# Side-chain edits to a minibinder against Desulfovibrionaceae hemerythrin

The starting design was a helical, 67-residue minibinder placed against a mostly helical surface of hemerythrin from Desulfovibrionaceae. All structures and effects on binding were computed, and none was measured.

Target sequence: MPQIDWTPDMHIGVAEIDAQHEKLTGMINALCYAYMDGKEREVLSPIINELHDYAHYHFTTEEKYMKQLGERYDFIEQHRAKHGEFFSTVIDFLLRYVSGEDTELTPELLDYLTDWWRDHIMGVDQGLGEVIRRVESGE

Starting design: RRRRRLLSREAVEDVREISRRARRSFEISFELSRFLVGAIENDGDEGADETERALQAFLADLERAIQ

The binder's second helix, from Phe26 to Ile40, lay across target His52, His56, Phe87, Ile91 and Leu94. Its first helix rested on target Ile91 and Leu95, and its N-terminal loop ran beside target Tyr97, Val98 and Ser99. Each variant was built on, and compared with, the best design so far, called the incumbent. All edited residues belong to the binder.

## Variant 1: Pro3 and Phe16

This variant had proline in place of Arg3, which lay against target Tyr97 and Thr103, and phenylalanine in place of first-helix Arg16, which touched target Leu95. It ranked worse and was dropped. Pro3 met target Gly100 instead, while Phe16 stayed on Leu95. The contacts did not reveal which edit was responsible.

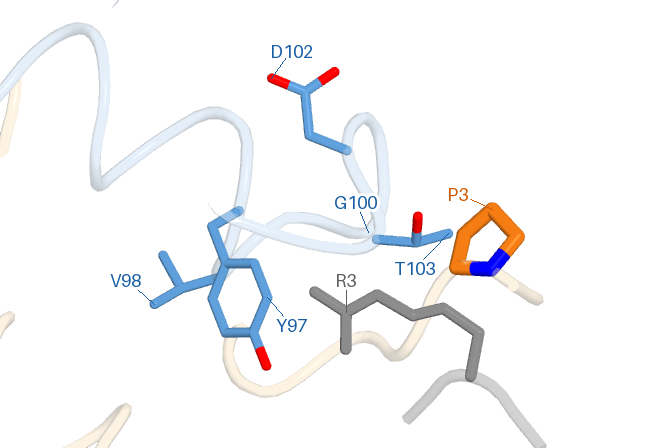
Proline in place of Arg3 near target Tyr97, Gly100 and Thr103, with the old side chain gray, the new one orange and target residues blue. Each close-up shows one of several predicted models, with close polar atoms joined by dashes; the text counts only contacts that most of the models share.

## Variant 2: Tyr19 and His26

Tyrosine was put in place of Ser19, a neighbor of target Ile91, and histidine in place of Phe26, which nestled among target His56, Phe59, Glu63, His83 and Phe87. The pair was predicted to diminish binding and was discarded. Tyr19 kept Ile91 and hydrogen-bonded to the target Ser88 backbone. His26 bonded to Glu63 but retained only His83 of its packing partners, suggesting that a smaller, polar ring filled this aromatic pocket poorly.

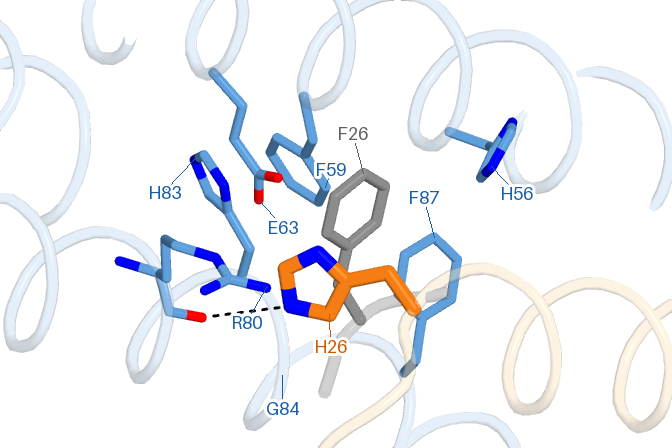
Histidine in place of Phe26, with target His56, Phe59, Glu63, His83 and Phe87.

## Variant 3: Thr19 and Leu24

The edits were threonine in place of Ser19, beside target Ile91, and leucine in place of loop residue Arg24, which touched target Ala81. Binding was predicted to be worse, so the incumbent stood. Neither new residue held a steady target contact, and binder Arg16 left target Leu95. Reduced coverage along this edge may explain the result.

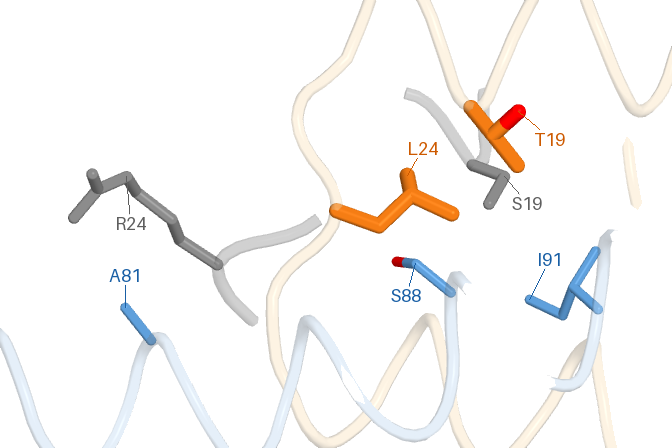
Threonine in place of Ser19 and leucine in place of Arg24, with target Ala81, Ser88 and Ile91.

## Variant 4: Trp29 and Tyr33

In the second helix, tryptophan went in place of Ser29, which faced target Phe87, and tyrosine in place of Ser33, which hydrogen-bonded to target His52 and touched Ile91. The combination was computed to be unfavorable and was not kept. Trp29 spread over target Gly84, Phe87 and Ser88. Tyr33 reached Val90 and Leu94 and bonded to Asn49 instead of His52. Binder Ser19 lost target Ile91, so the bulky rings may have disturbed the close fit of the helices.

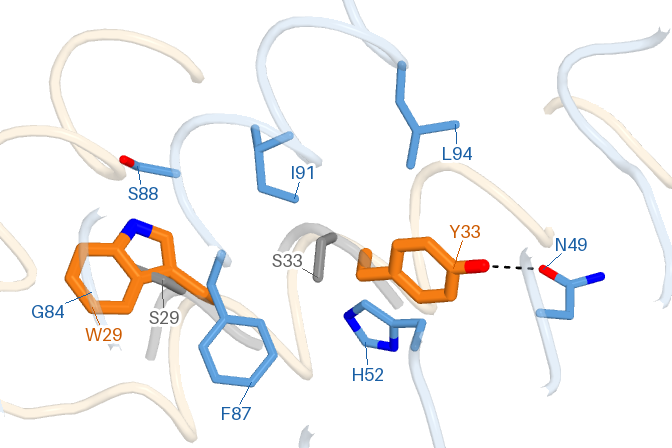
Tryptophan in place of Ser29 and tyrosine in place of Ser33, with target Asn49, His52, Phe87 and Ile91.

## Variant 5: Leu27 and Ala29

This variant carried leucine in place of Glu27, a hydrogen-bond partner of target His56, and alanine in place of Ser29, next to target Phe87. It ranked worse, leaving the incumbent unchanged. Ala29 still met Phe87, but Leu27 only grazed His56. The lost hydrogen bond was a plausible cause, although neither edit was tested alone.

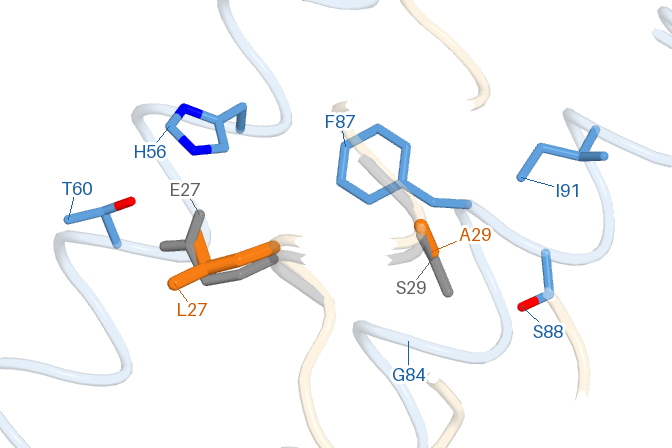
Leucine in place of Glu27 and alanine in place of Ser29, with target His56 and Phe87.

## Variant 6: Gln1

Glutamine was tried in place of Arg1, which had no stable target contact. The ranking was essentially unchanged, and the edit was not retained. Gln1 also stayed clear of the target. Binder Arg23 lost target Glu85, as in every earlier variant, so that contact appeared to matter little.

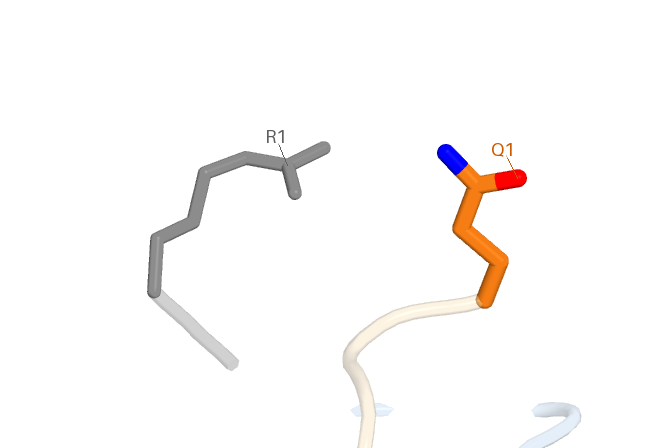
Glutamine in place of Arg1, with the old binder laid onto the new pose and no target residue near enough to draw.

## Variant 7: Thr29

The only edit was threonine in place of Ser29, which rested on target Phe87. It was predicted to boost binding, and this variant became the incumbent. Thr29 kept Phe87 and also touched target Ser88. Its extra methyl group probably filled a small gap while preserving the hydroxyl and adding little bulk.

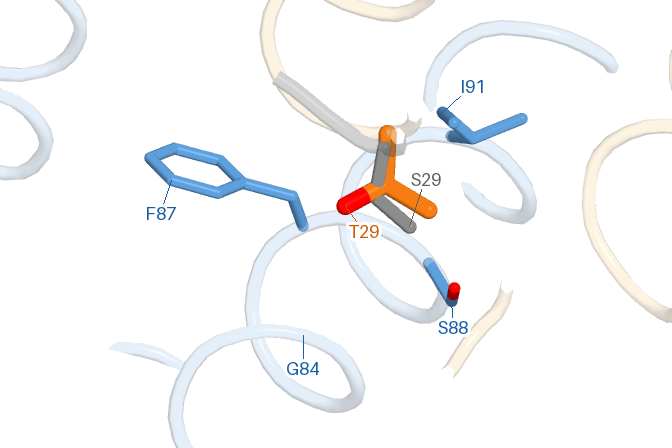
Threonine in place of Ser29, with target Gly84, Phe87, Ser88 and Ile91.

## Variant 8: Ile16 and Arg33

Isoleucine was introduced in place of Arg16, on target Leu95, and arginine in place of Ser33, between target His52 and Ile91. This variant was predicted to bind far worse and was rejected. Ile16 scarcely reached Leu95. Arg33 hydrogen-bonded to target Asn49 and His52 and formed a salt bridge with Asp53, but left Ile91. Binder Ser19 also lost Ile91, and binder Phe30 lost target Phe87. The new polar contacts apparently could not compensate for looser hydrophobic packing.

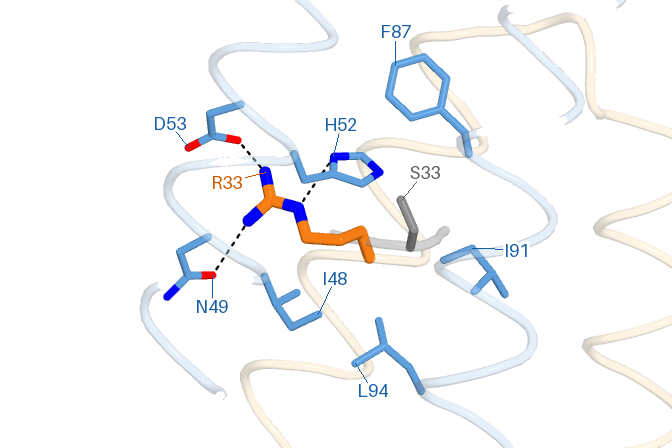
Arginine in place of Ser33, with target Asn49, His52, Asp53, Phe87 and Ile91.

## Variant 9: His4 and Asp29

Here histidine stood in place of Arg4, which made no lasting target contact, and aspartate in place of Thr29, which touched target Phe87 and Ser88. The edits were computed to be unfavorable, and Thr29 was kept. His4 remained free. Asp29 held both neighbors, hydrogen-bonded to Ser88 and reached target Ile91. Partly burying a carboxylate beside hydrophobic side chains likely cost more than the bond returned.

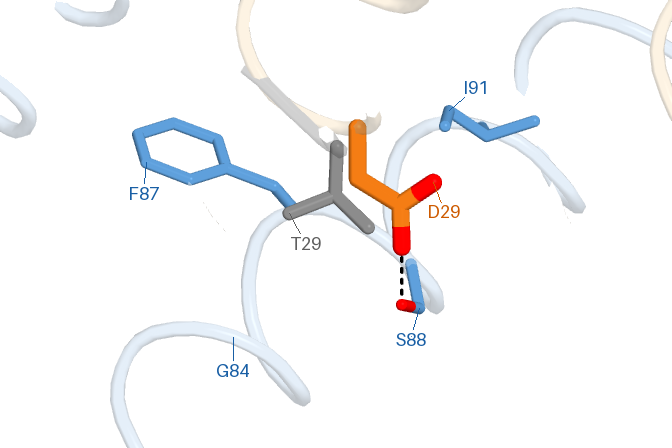
Aspartate in place of Thr29, with target Phe87, Ser88 and Ile91.

## Variant 10: Gln1 with Thr29 present

Glutamine in place of Arg1, still unengaged with the target, was tested on the new incumbent. It ranked about the same and was set aside. Gln1 found no partner, consistent with an exposed terminus.

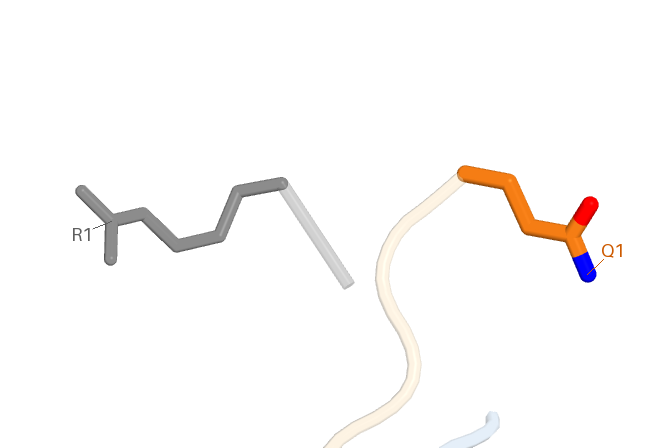
Glutamine in place of Arg1, with the old binder superposed on the new pose and no target residue within drawing range.

## Variant 11: Gln19

This variant had glutamine in place of Ser19, adjacent to target Ile91. Predicted binding hardly moved, and serine stayed. Gln19 kept Ile91 and hydrogen-bonded to target Ser88 and Asp92, while binder Arg16 gained a salt bridge to Asp92 and binder Val12 lost target Leu95. The added bonds may merely have replaced bonds to water.

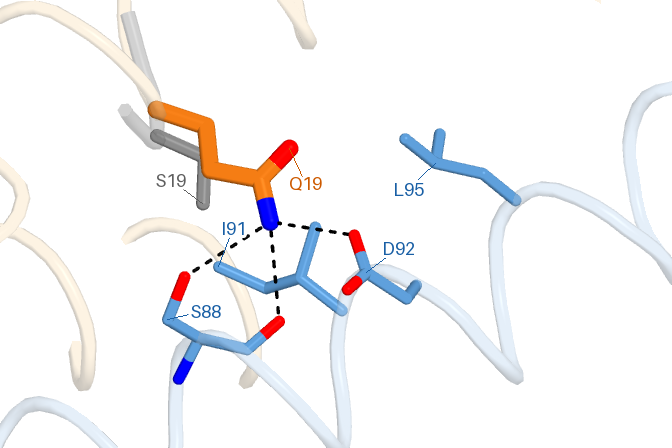
Glutamine in place of Ser19, with target Ser88, Ile91 and Asp92.

## Variant 12: Tyr30

Tyrosine was tested in place of Phe30, whose ring lay against target His52, His56 and Phe87. The edit was computed to be neutral and was not adopted. Tyr30 preserved that packing and added a hydrogen bond to target Asp53, suggesting that the shared ring did most of the work.

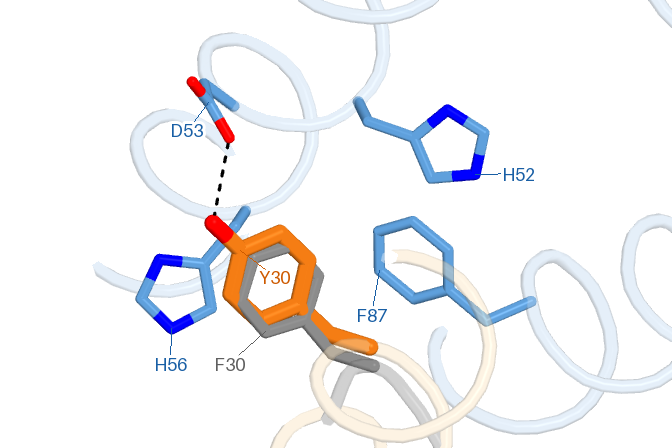
Tyrosine in place of Phe30, with target His52, Asp53, His56 and Phe87.

## Variant 13: Pro5 and Leu37

Proline went in place of loop residue Arg5, on target Ser99, and leucine in place of second-helix Val37, which touched target Asn49 and Leu94. The variant ranked better, and both edits passed into the new incumbent. Pro5 stayed on Ser99, while Leu37 kept Leu94 and exchanged Asn49 for target His52. Proline may have stiffened the loop, and leucine offers longer reach and suits helices better than valine, but their contributions were not separated.

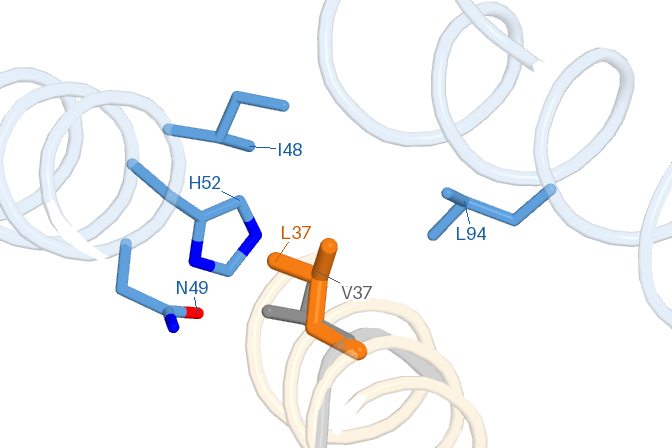
Leucine in place of Val37, with target Ile48, Asn49, His52 and Leu94.

## Variant 14: His3 and Ala15

The edits were histidine in place of Arg3 and alanine in place of Val15. Arg3 now hydrogen-bonded to the backbone of target Tyr97 and Asp102 and touched Thr103, while Val15 met target Leu95. No appreciable change in binding was predicted, and the incumbent remained. His3 kept the Tyr97 bond and Ala15 still reached Leu95, which may explain the tolerance.

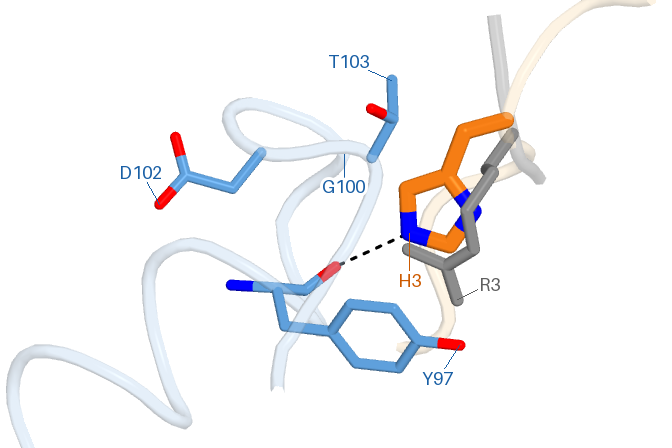
Histidine in place of Arg3, with target Tyr97, Gly100, Asp102 and Thr103.

## Variant 15: Phe3 and Gln27

Phenylalanine was put in place of Arg3, bonded to target Tyr97 and Asp102, and glutamine in place of Glu27, bonded to target His56. This variant ranked level with the incumbent and was not pursued. Phe3 had no steady contact, implying that the Arg3 bonds were dispensable. Gln27 maintained the His56 bond, so a negative charge seemed unnecessary there.

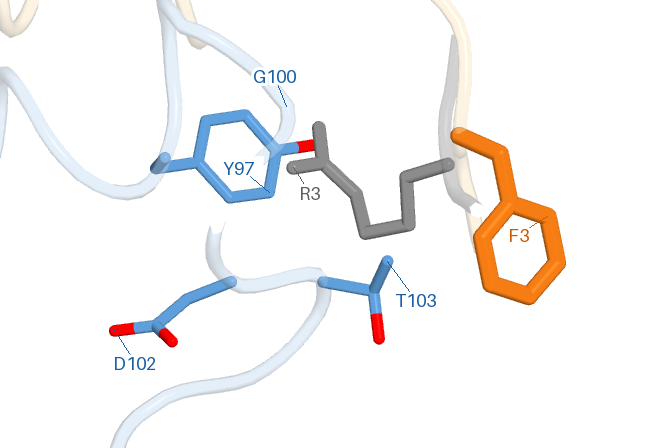
Phenylalanine in place of Arg3, with target Tyr97, Asp102 and Thr103.

## Variant 16: His3

Histidine in place of Arg3, beside target Tyr97, Asp102 and Thr103, was examined alone. Its computed effect was negligible, and arginine was retained. His3 lost the Asp102 bond but held Tyr97 and Thr103, again suggesting a permissive position.

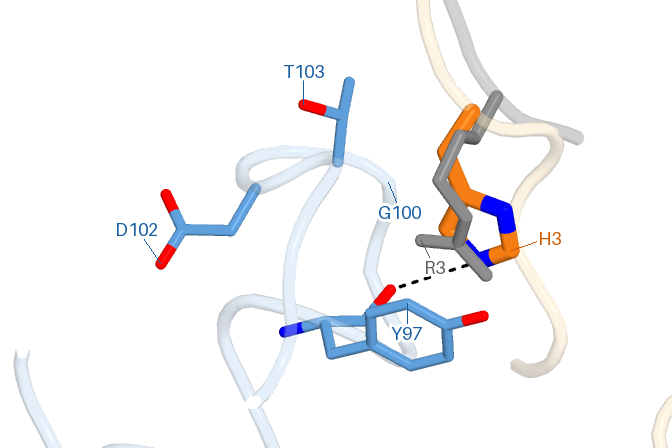
Histidine in place of Arg3, near target Tyr97, Asp102 and Thr103.

## Variant 17: Ala21 and Asp52

This variant combined alanine in place of first-helix Arg21 with aspartate in place of third-helix Glu52, neither of which engaged the target steadily. It ranked about the same and was not carried forward. Both replacements also lay outside the interface, the likely reason.

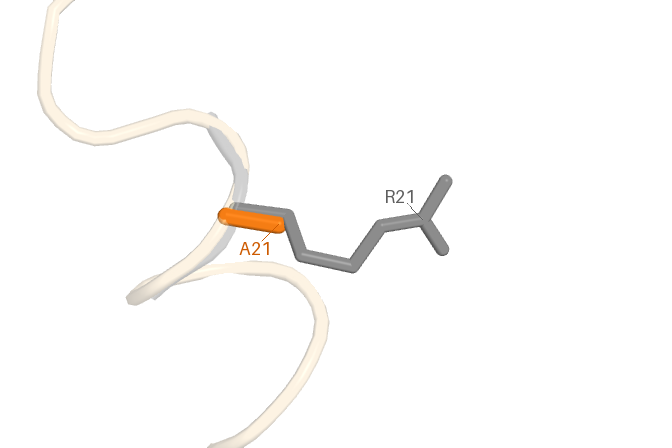
Alanine in place of Arg21, with no target residue close enough to draw.

## Variant 18: Gln1 and His3

Glutamine in place of Arg1, which brushed target Thr103, was paired with histidine in place of Arg3, bonded to target Tyr97 and Asp102. Predicted binding was much the same, and the incumbent stood. Gln1 likewise grazed Thr103, and His3 reproduced the backbone bonds, so the interface had changed little.

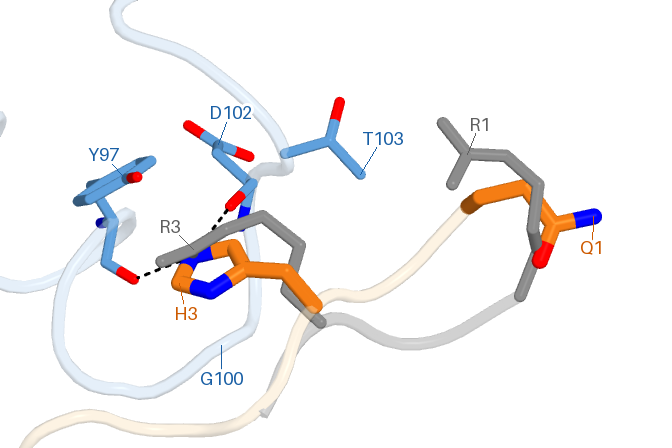
Glutamine in place of Arg1 and histidine in place of Arg3, with target Tyr97, Gly100, Asp102 and Thr103.

## The resulting design and the target's preferences

The best design was variant 13, with proline in place of Arg5, threonine in place of Ser29 and leucine in place of Val37. It ranked far better than the start, and its interface was predicted with confidence.

Final design: RRRRPLLSREAVEDVREISRRARRSFEITFELSRFLLGAIENDGDEGADETERALQAFLADLERAIQ

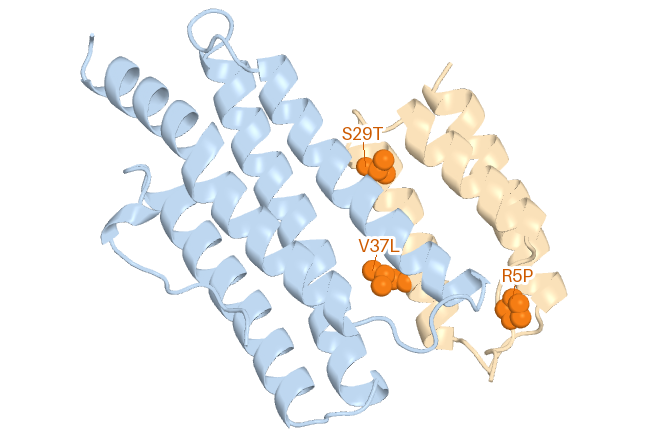
The whole final complex, with the target pale blue, the binder pale orange and side chains that differ from the start as orange spheres.

The predictions favored close packing of the binder's second helix over target His52, Phe87, Ile91 and Leu94. They supported phenylalanine at binder position 26, either phenylalanine or tyrosine at 30, and glutamate or glutamine at 27 to bond with target His56. Small, uncharged residues suited binder positions 29 and 33. Threonine at 29 was the only gain traced to a single edit, while leucine at 37 and proline at 5 were favored as a pair. Binder Leu6, Leu7, Leu32, Leu36 and Ile40, never varied, extended the hydrophobic contact from target Ile91 to Val98.

The predictions argued against bulky or charged residues at binder positions 29 and 33, histidine at 26, and hydrophobic replacements at 16 or 27, although each of these was tested alongside another edit. Binder positions 1, 21 and 52, and position 3 with histidine or phenylalanine, appeared tolerant. Extra hydrogen bonds and salt bridges brought no predicted gain by themselves and did not rescue variants that lost hydrophobic packing.